Target, the KH domain of Thermus thermophilus polyribonucleotide nucleotidyltransferase: PRILSLKVPVEKIGLVIGPGGKNVRALEELGVEVDIEEDGTVRIYSSDLNAALEAKKRIEDLTREAK

Starting design, an 88-residue minibinder: HLDKEAKAALDRAAKELDAKGVRKLVQAVADWILETFGDDAKSFIRVLEAYKDDKEIVLGSLAGYFAAMDDEKEKKEFIQVLKDVLGQ

In silico complex, binder last:
């Protein structure tokens, strides 16, 4: 299994999760598990590196475009 | 439009709420999230509780959470929670 990590601004955690967790569930449909800590640390667990990289890219794109 | 209404309410919150008001807002939003989504939303509630003394983080986090909404009923309810705390 692979673990990728990234840090998002705390004020963007709500955007990453989405109402009712829908955004995080959509990421997990890629075949990953996403763990988000309250300090903005995001860990992506997967046995499929390509899925993990796609999930990381989507989170980065989401939090970058909010600016 | 609902997006403009939410922005206006958040702008009012930034201007009008003191520290007590911000904590009341965190509680009101947390209650609404639990009632609406149940346990699926615990992570966001933990963020709000961890930063309840930081008005800018609270309001920015709520803006981000709203930006992820696409359901008009949820948007209307969220906006009403903000307005209730503001005293409207």
């Amino acid at each position: 299994p692979r673990i990728l990590s990234l840090k998002v601004p705390v004020e963007k955690i709500g955007l990453v999760i989405g109402p009712g967790g829908k955004n995080v569930r959509a990421l997990e449909e890629l075949g990953v598990e996403v763990d988000i800590e309250e300090d903005g640390t995001v860990r992506i667990y997967s046995s499929d590196l390509n899925a993990a990289l796609e999930a990381k890219k989507r989170i980065e794109d989401l939090t970058r475009e909010a600016k | 439009h609902l997006d403009k209404e939410a922005k206006a309410a958040l702008d009012r919150a930034a201007k009008e709420l003191d520290a007590k008001g911000v904590r009341k807002l965190v509680q009101a939003v947390a209650d609404w999230i639990l009632e609406t989504f149940g346990d699926d939303a615990k992570s966001f509630i933990r963020v709000l509780e961890a930063y309840k003394d930081d008005k800018e983080i609270v309001l920015g986090s709520l803006a981000g959470y709203f930006a992820a909404m696409d359901d008009e009923k949820e948007k209307k309810e969220f906006i009403q929670v903000l307005k209730d705390v503001l005293g409207q």

The target site combines nonpolar helix residues (V10, I13, L15, I17), the G18-P19-G20-G21 loop and a strand bearing I36, with charged residues such as E11, K22, R25 and E38 among them. All structures and effects on binding here are computed, not measured. Each variant carries substitutions in the binder and is compared with the baseline, the best design so far.

## Variant 1

Problem: Is V47->L tolerated without loss of predicted affinity?

Solution: No, predicted affinity falls. V47, in binder helix 3, rests against target I13 and E38. Leucine may be too long for this spot, but the variant cannot be placed reliably, so its contacts are unknown.

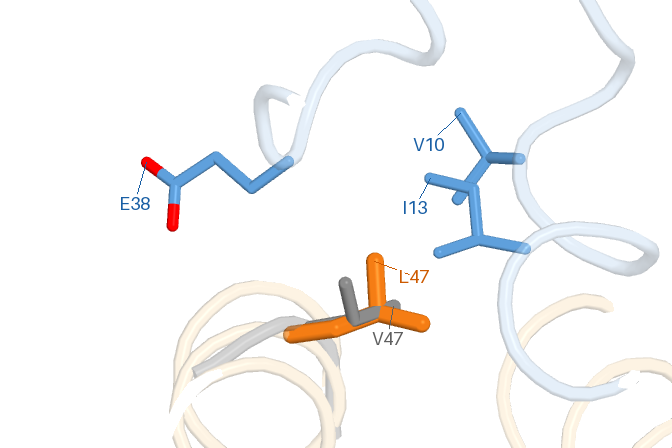
V47->L near target V10, I13 and E38, with the old side chain gray, the new one orange and target residues blue. Throughout, dashed lines are the polar contacts of just the one model drawn; only those that persist from model to model count as bonds in the text.

## Variant 2

Problem: Does F37->Y weaken or strengthen predicted binding?

Solution: Neither; it is about steady, and F37 stays. Either ring reaches from binder helix 2 to target P19 and G20, so the added hydroxyl seems to offer little.

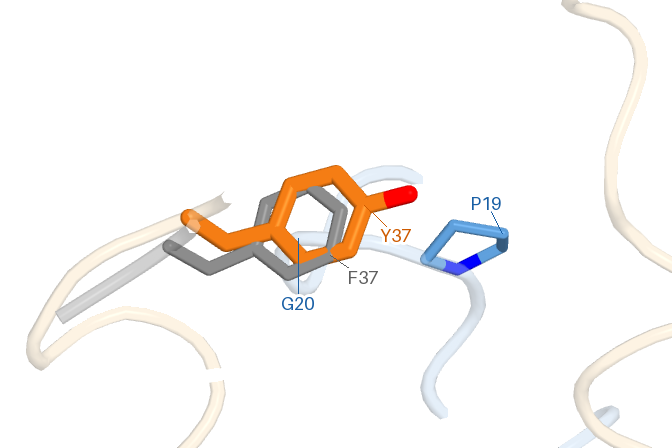
F37->Y beside target P19 and G20.

## Variant 3

Problem: Explain briefly how I33->S/V47->L changes predicted binding.

Solution: The pair erodes it and leaves the binding geometry uncertain. I33, in binder helix 2, has no stable target contact. Serine might loosen the fold, but V47->L is already harmful alone.

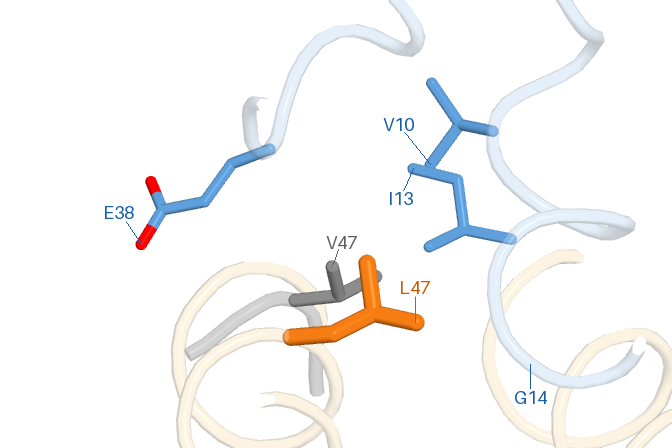
V47->L with target V10, I13, G14 and E38.

## Variant 4

Problem: Is predicted binding preserved in the S61->K variant?

Solution: No, it is greatly reduced. S61, in binder helix 4, just grazes target V10, E11 and G14. A long, charged lysine may not fit there, though no dependable model of the complex confirms this.

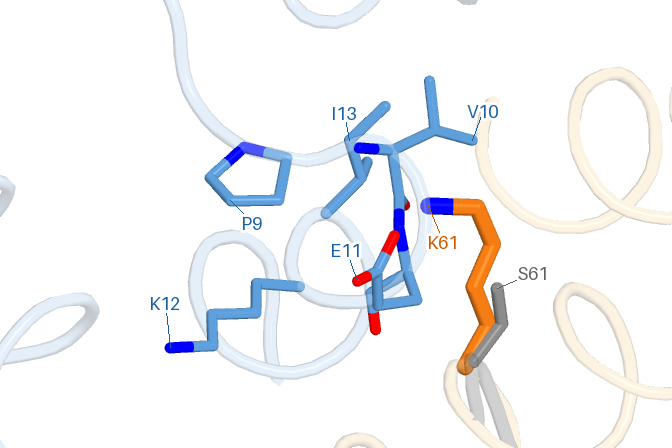
S61->K, overlaid on the baseline's pose, near target V10, E11, K12 and I13.

## Variant 5

Problem: Is predicted binding worse or better with S43->W/G60->N?

Solution: Neither; it is essentially unchanged. Binder W43 leans on target I17 and binder N60 on target E11, firming up faint contacts without evident benefit. The starting design remains the baseline.

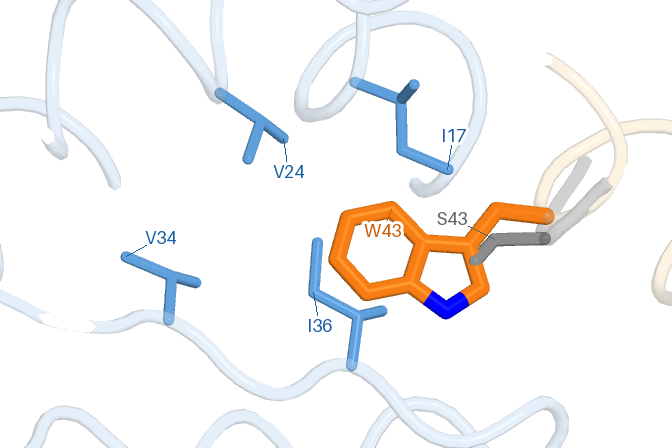
S43->W with target I17, V24, V34 and I36.

## Variant 6

Problem: Is S61->V/A68->F tolerated without loss of predicted affinity?

Solution: No, predicted affinity drops. A68, in binder helix 4, sits against target L15, and its backbone hydrogen-bonds to target K22. Added bulk at either position could crowd the interface, but the variant's placement is uncertain and neither substitution is isolated.

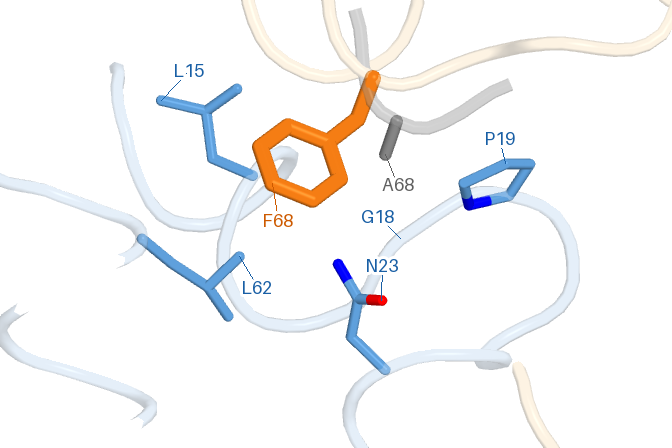
A68->F near target L15, G18, P19 and N23.

## Variant 7

Problem: Does A41->D/S43->M weaken or strengthen predicted binding?

Solution: The pair strengthens it greatly, and this variant becomes the baseline. Both positions lie in binder helix 3. A41 has no lasting target contact, whereas D41 nestles against target P19 and G20 and hydrogen-bonds to the backbone of target G20 and G21. Glycine-rich loops often expose backbone NH groups, which suit a carboxylate.

Where binder S43 only brushes target I17, the flexible M43 extends across target I17, I36, E37 and E38. Binder D40 also gains contact with target G20. Both substitutions plausibly help, but their shares cannot be separated.

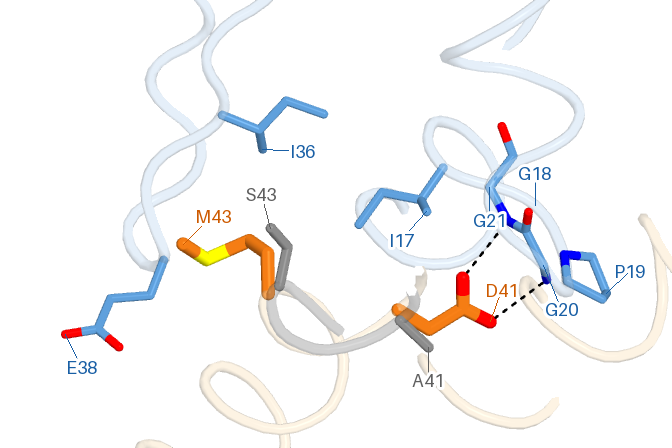
A41->D/S43->M with target I17, the G18 to G21 loop, I36 and E38.

## Variant 8

Problem: Explain briefly how G64->H changes predicted binding.

Solution: It boosts predicted binding, and H64 joins D41 and M43 in the baseline. G64, in binder helix 4, hardly reaches target L15, while histidine lies against target E11 and K12. Its polar ring probably covers charged surface that glycine leaves open.

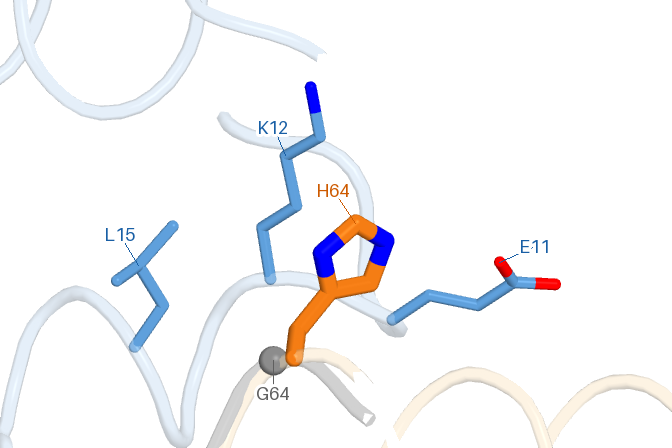
G64->H near target E11, K12 and L15.

## Variant 9

Problem: Is predicted binding preserved in the R46->K variant?

Solution: Yes, essentially, and the baseline stands. From binder helix 3, both positive side chains merely skim target E38, suggesting a peripheral position.

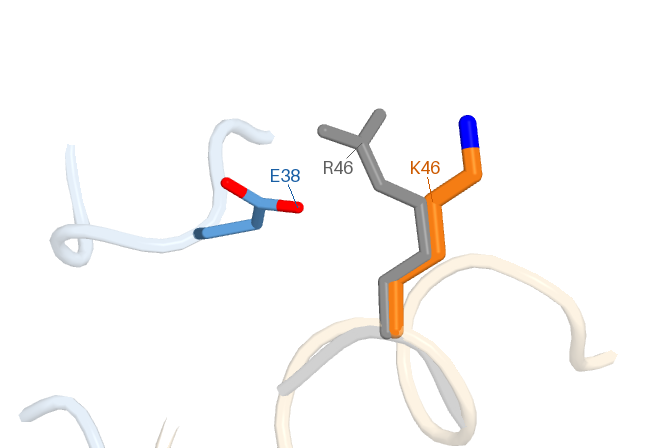
R46->K beside target E38.

## Variant 10

Problem: Is predicted binding worse or better with V47->L on the current baseline?

Solution: Worse, so V47 stays. Leucine keeps the contact with target I13 but trades target E38 for V10. Both side chains are nonpolar, so valine's compact shape probably matters.

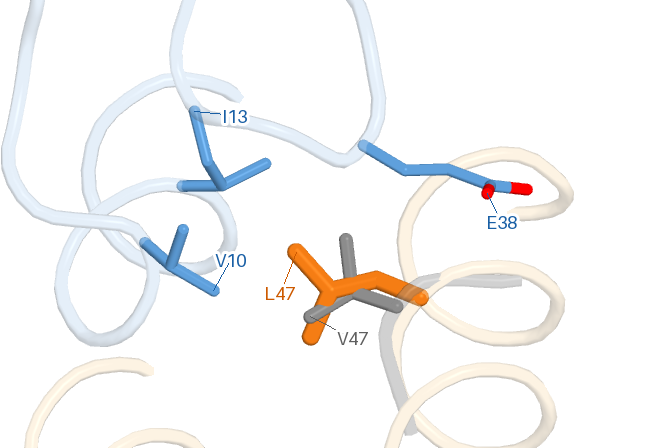
V47->L among target V10, I13 and E38.

## Variant 11

Problem: Is D40->A/D41->L tolerated without loss of predicted affinity?

Solution: No, the predicted loss is large. Binder A40 gives up the salt bridge to target R25. Binder L41 meets target I17 and G20, but its side chain cannot hydrogen-bond to the loop. Binder F37 also loses target P19, and binder A68 its hydrogen bond to target K22. Nonpolar contact seems a poor replacement for the aspartates' polar bonds, though which substitution costs more is unresolved.

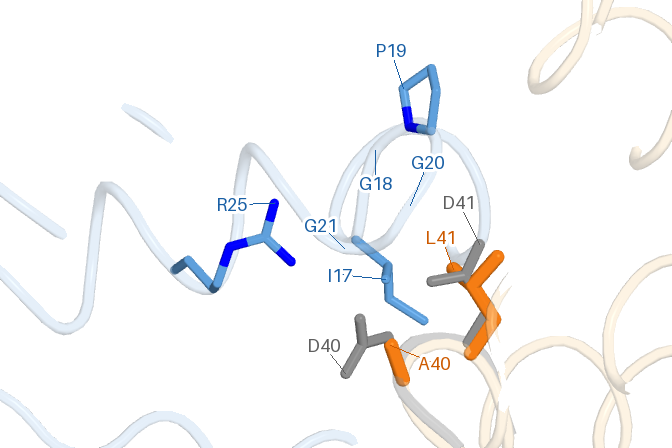
D40->A/D41->L with target I17, the G18 to G21 loop and R25.

## Variant 12

Problem: Does F37->L/E56->P weaken or strengthen predicted binding?

Solution: The pair weakens it. Binder L37 holds target P19 but loses G20. Position 56 keeps its marginal contact with target E11, yet proline could distort binder helix 4. Either change might be responsible.

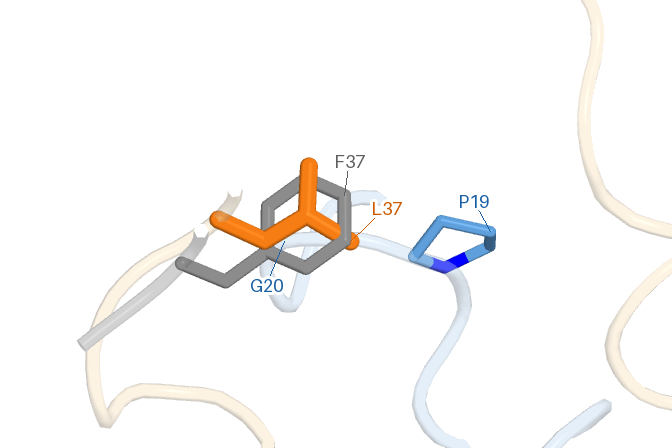
F37->L beside target P19 and G20.

## Variant 13

Problem: Explain briefly how R46->N changes predicted binding.

Solution: It leaves predicted binding about as is, and is not kept. Asparagine contacts target E38 more fully than arginine, and the positive charge appears dispensable.

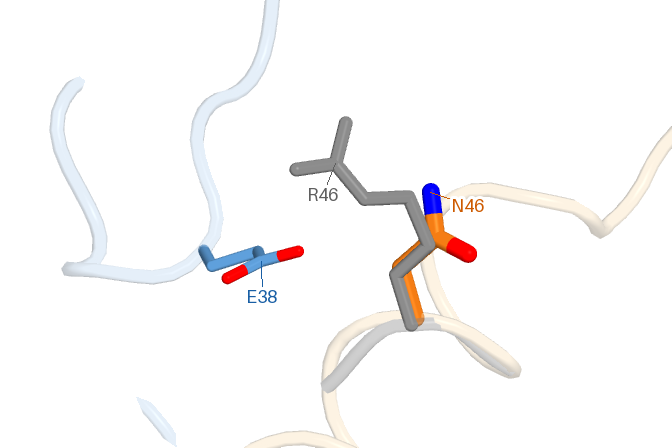
R46->N beside target E38.

## Variant 14

Problem: Is predicted binding preserved in the G60->H/M69->I variant?

Solution: Yes, essentially, and the baseline stands. Binder H60 settles against target E11, which glycine scarcely reaches. In a binder loop, I69 meets target P19 as methionine does, so either nonpolar side chain seems adequate.

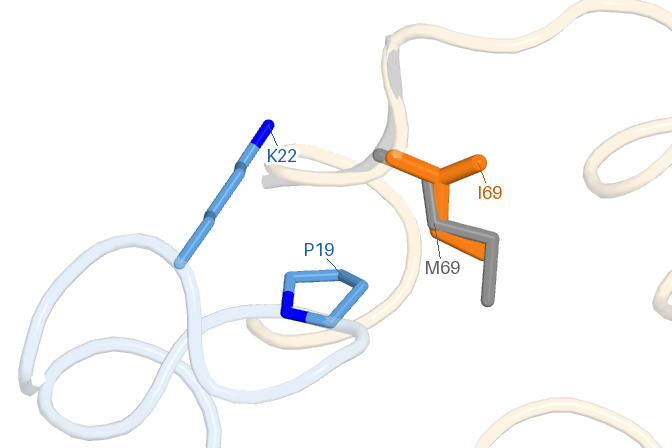
M69->I near target P19 and K22.

## Variant 15

Problem: Is predicted binding worse or better with S61->E?

Solution: Far worse. Serine lightly touches target V10 and E11; glutamate presses on target E11 and I13 and hydrogen-bonds to the backbone of target I13 and G14. Binder Y65 gains target G18, but binder D41 loses target P19 and binder M43 loses target E38. As may happen with lysine, the larger side chain could be shifting the binder at a cost that new bonds do not repay.

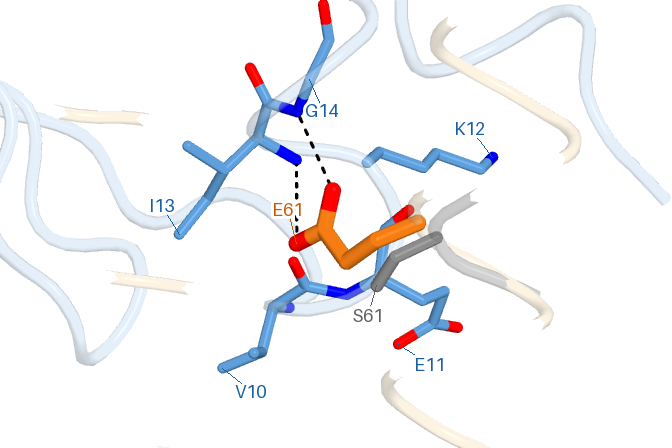
S61->E with target V10, E11, K12, I13 and G14.

## Variant 16

Problem: Is R46->H tolerated without loss of predicted affinity?

Solution: Yes, predicted affinity is about unchanged, and R46 stays. Histidine, like arginine, makes only glancing contact with target E38.

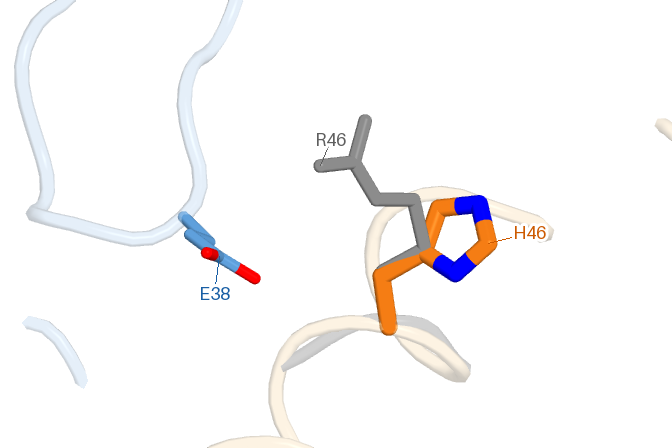
R46->H beside target E38.

## The resulting design

The best design carries A41->D/S43->M/G64->H and is predicted to bind far better than the start: HLDKEAKAALDRAAKELDAKGVRKLVQAVADWILETFGDDDKMFIRVLEAYKDDKEIVLGSLAHYFAAMDDEKEKKEFIQVLKDVLGQ

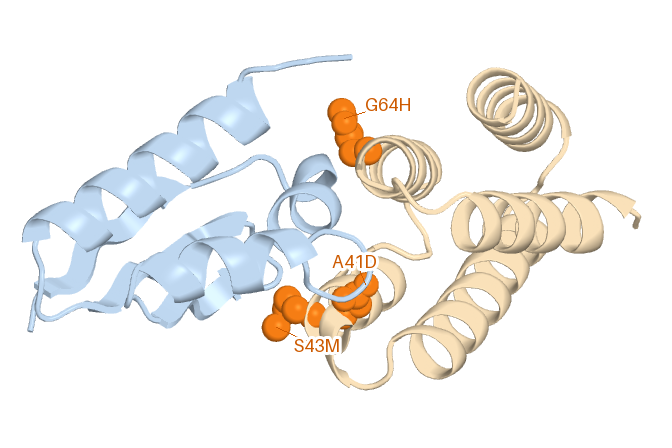
The whole final complex, with the target pale blue, the binder pale orange and the A41->D/S43->M/G64->H side chains as orange spheres.

The predictions favor a binder that surrounds the target's glycine-rich loop: an aspartate at 41 to bond with its backbone, aromatic F37 and Y65 against target P19, and a nonpolar residue at 69. Acidic binder D40 and D70 pair with target R25 and K22, respectively.

Beyond the loop, they favor a flexible methionine at binder 43 spanning target I17 and the strand, a compact valine at 47 against target I13, and histidine at 64 over target E11 and K12. Binder F44, Y51 and I57 add packing, though they, like Y65 and D70, are never varied. Binder positions 46 and 60 appear tolerant but offer little gain.

In the binder, the predictions argue against enlarging S61, placing leucine at 47, or making both D40 and D41 nonpolar. F37->L, E56->P and A68->F are suspect, but appear only in pairs.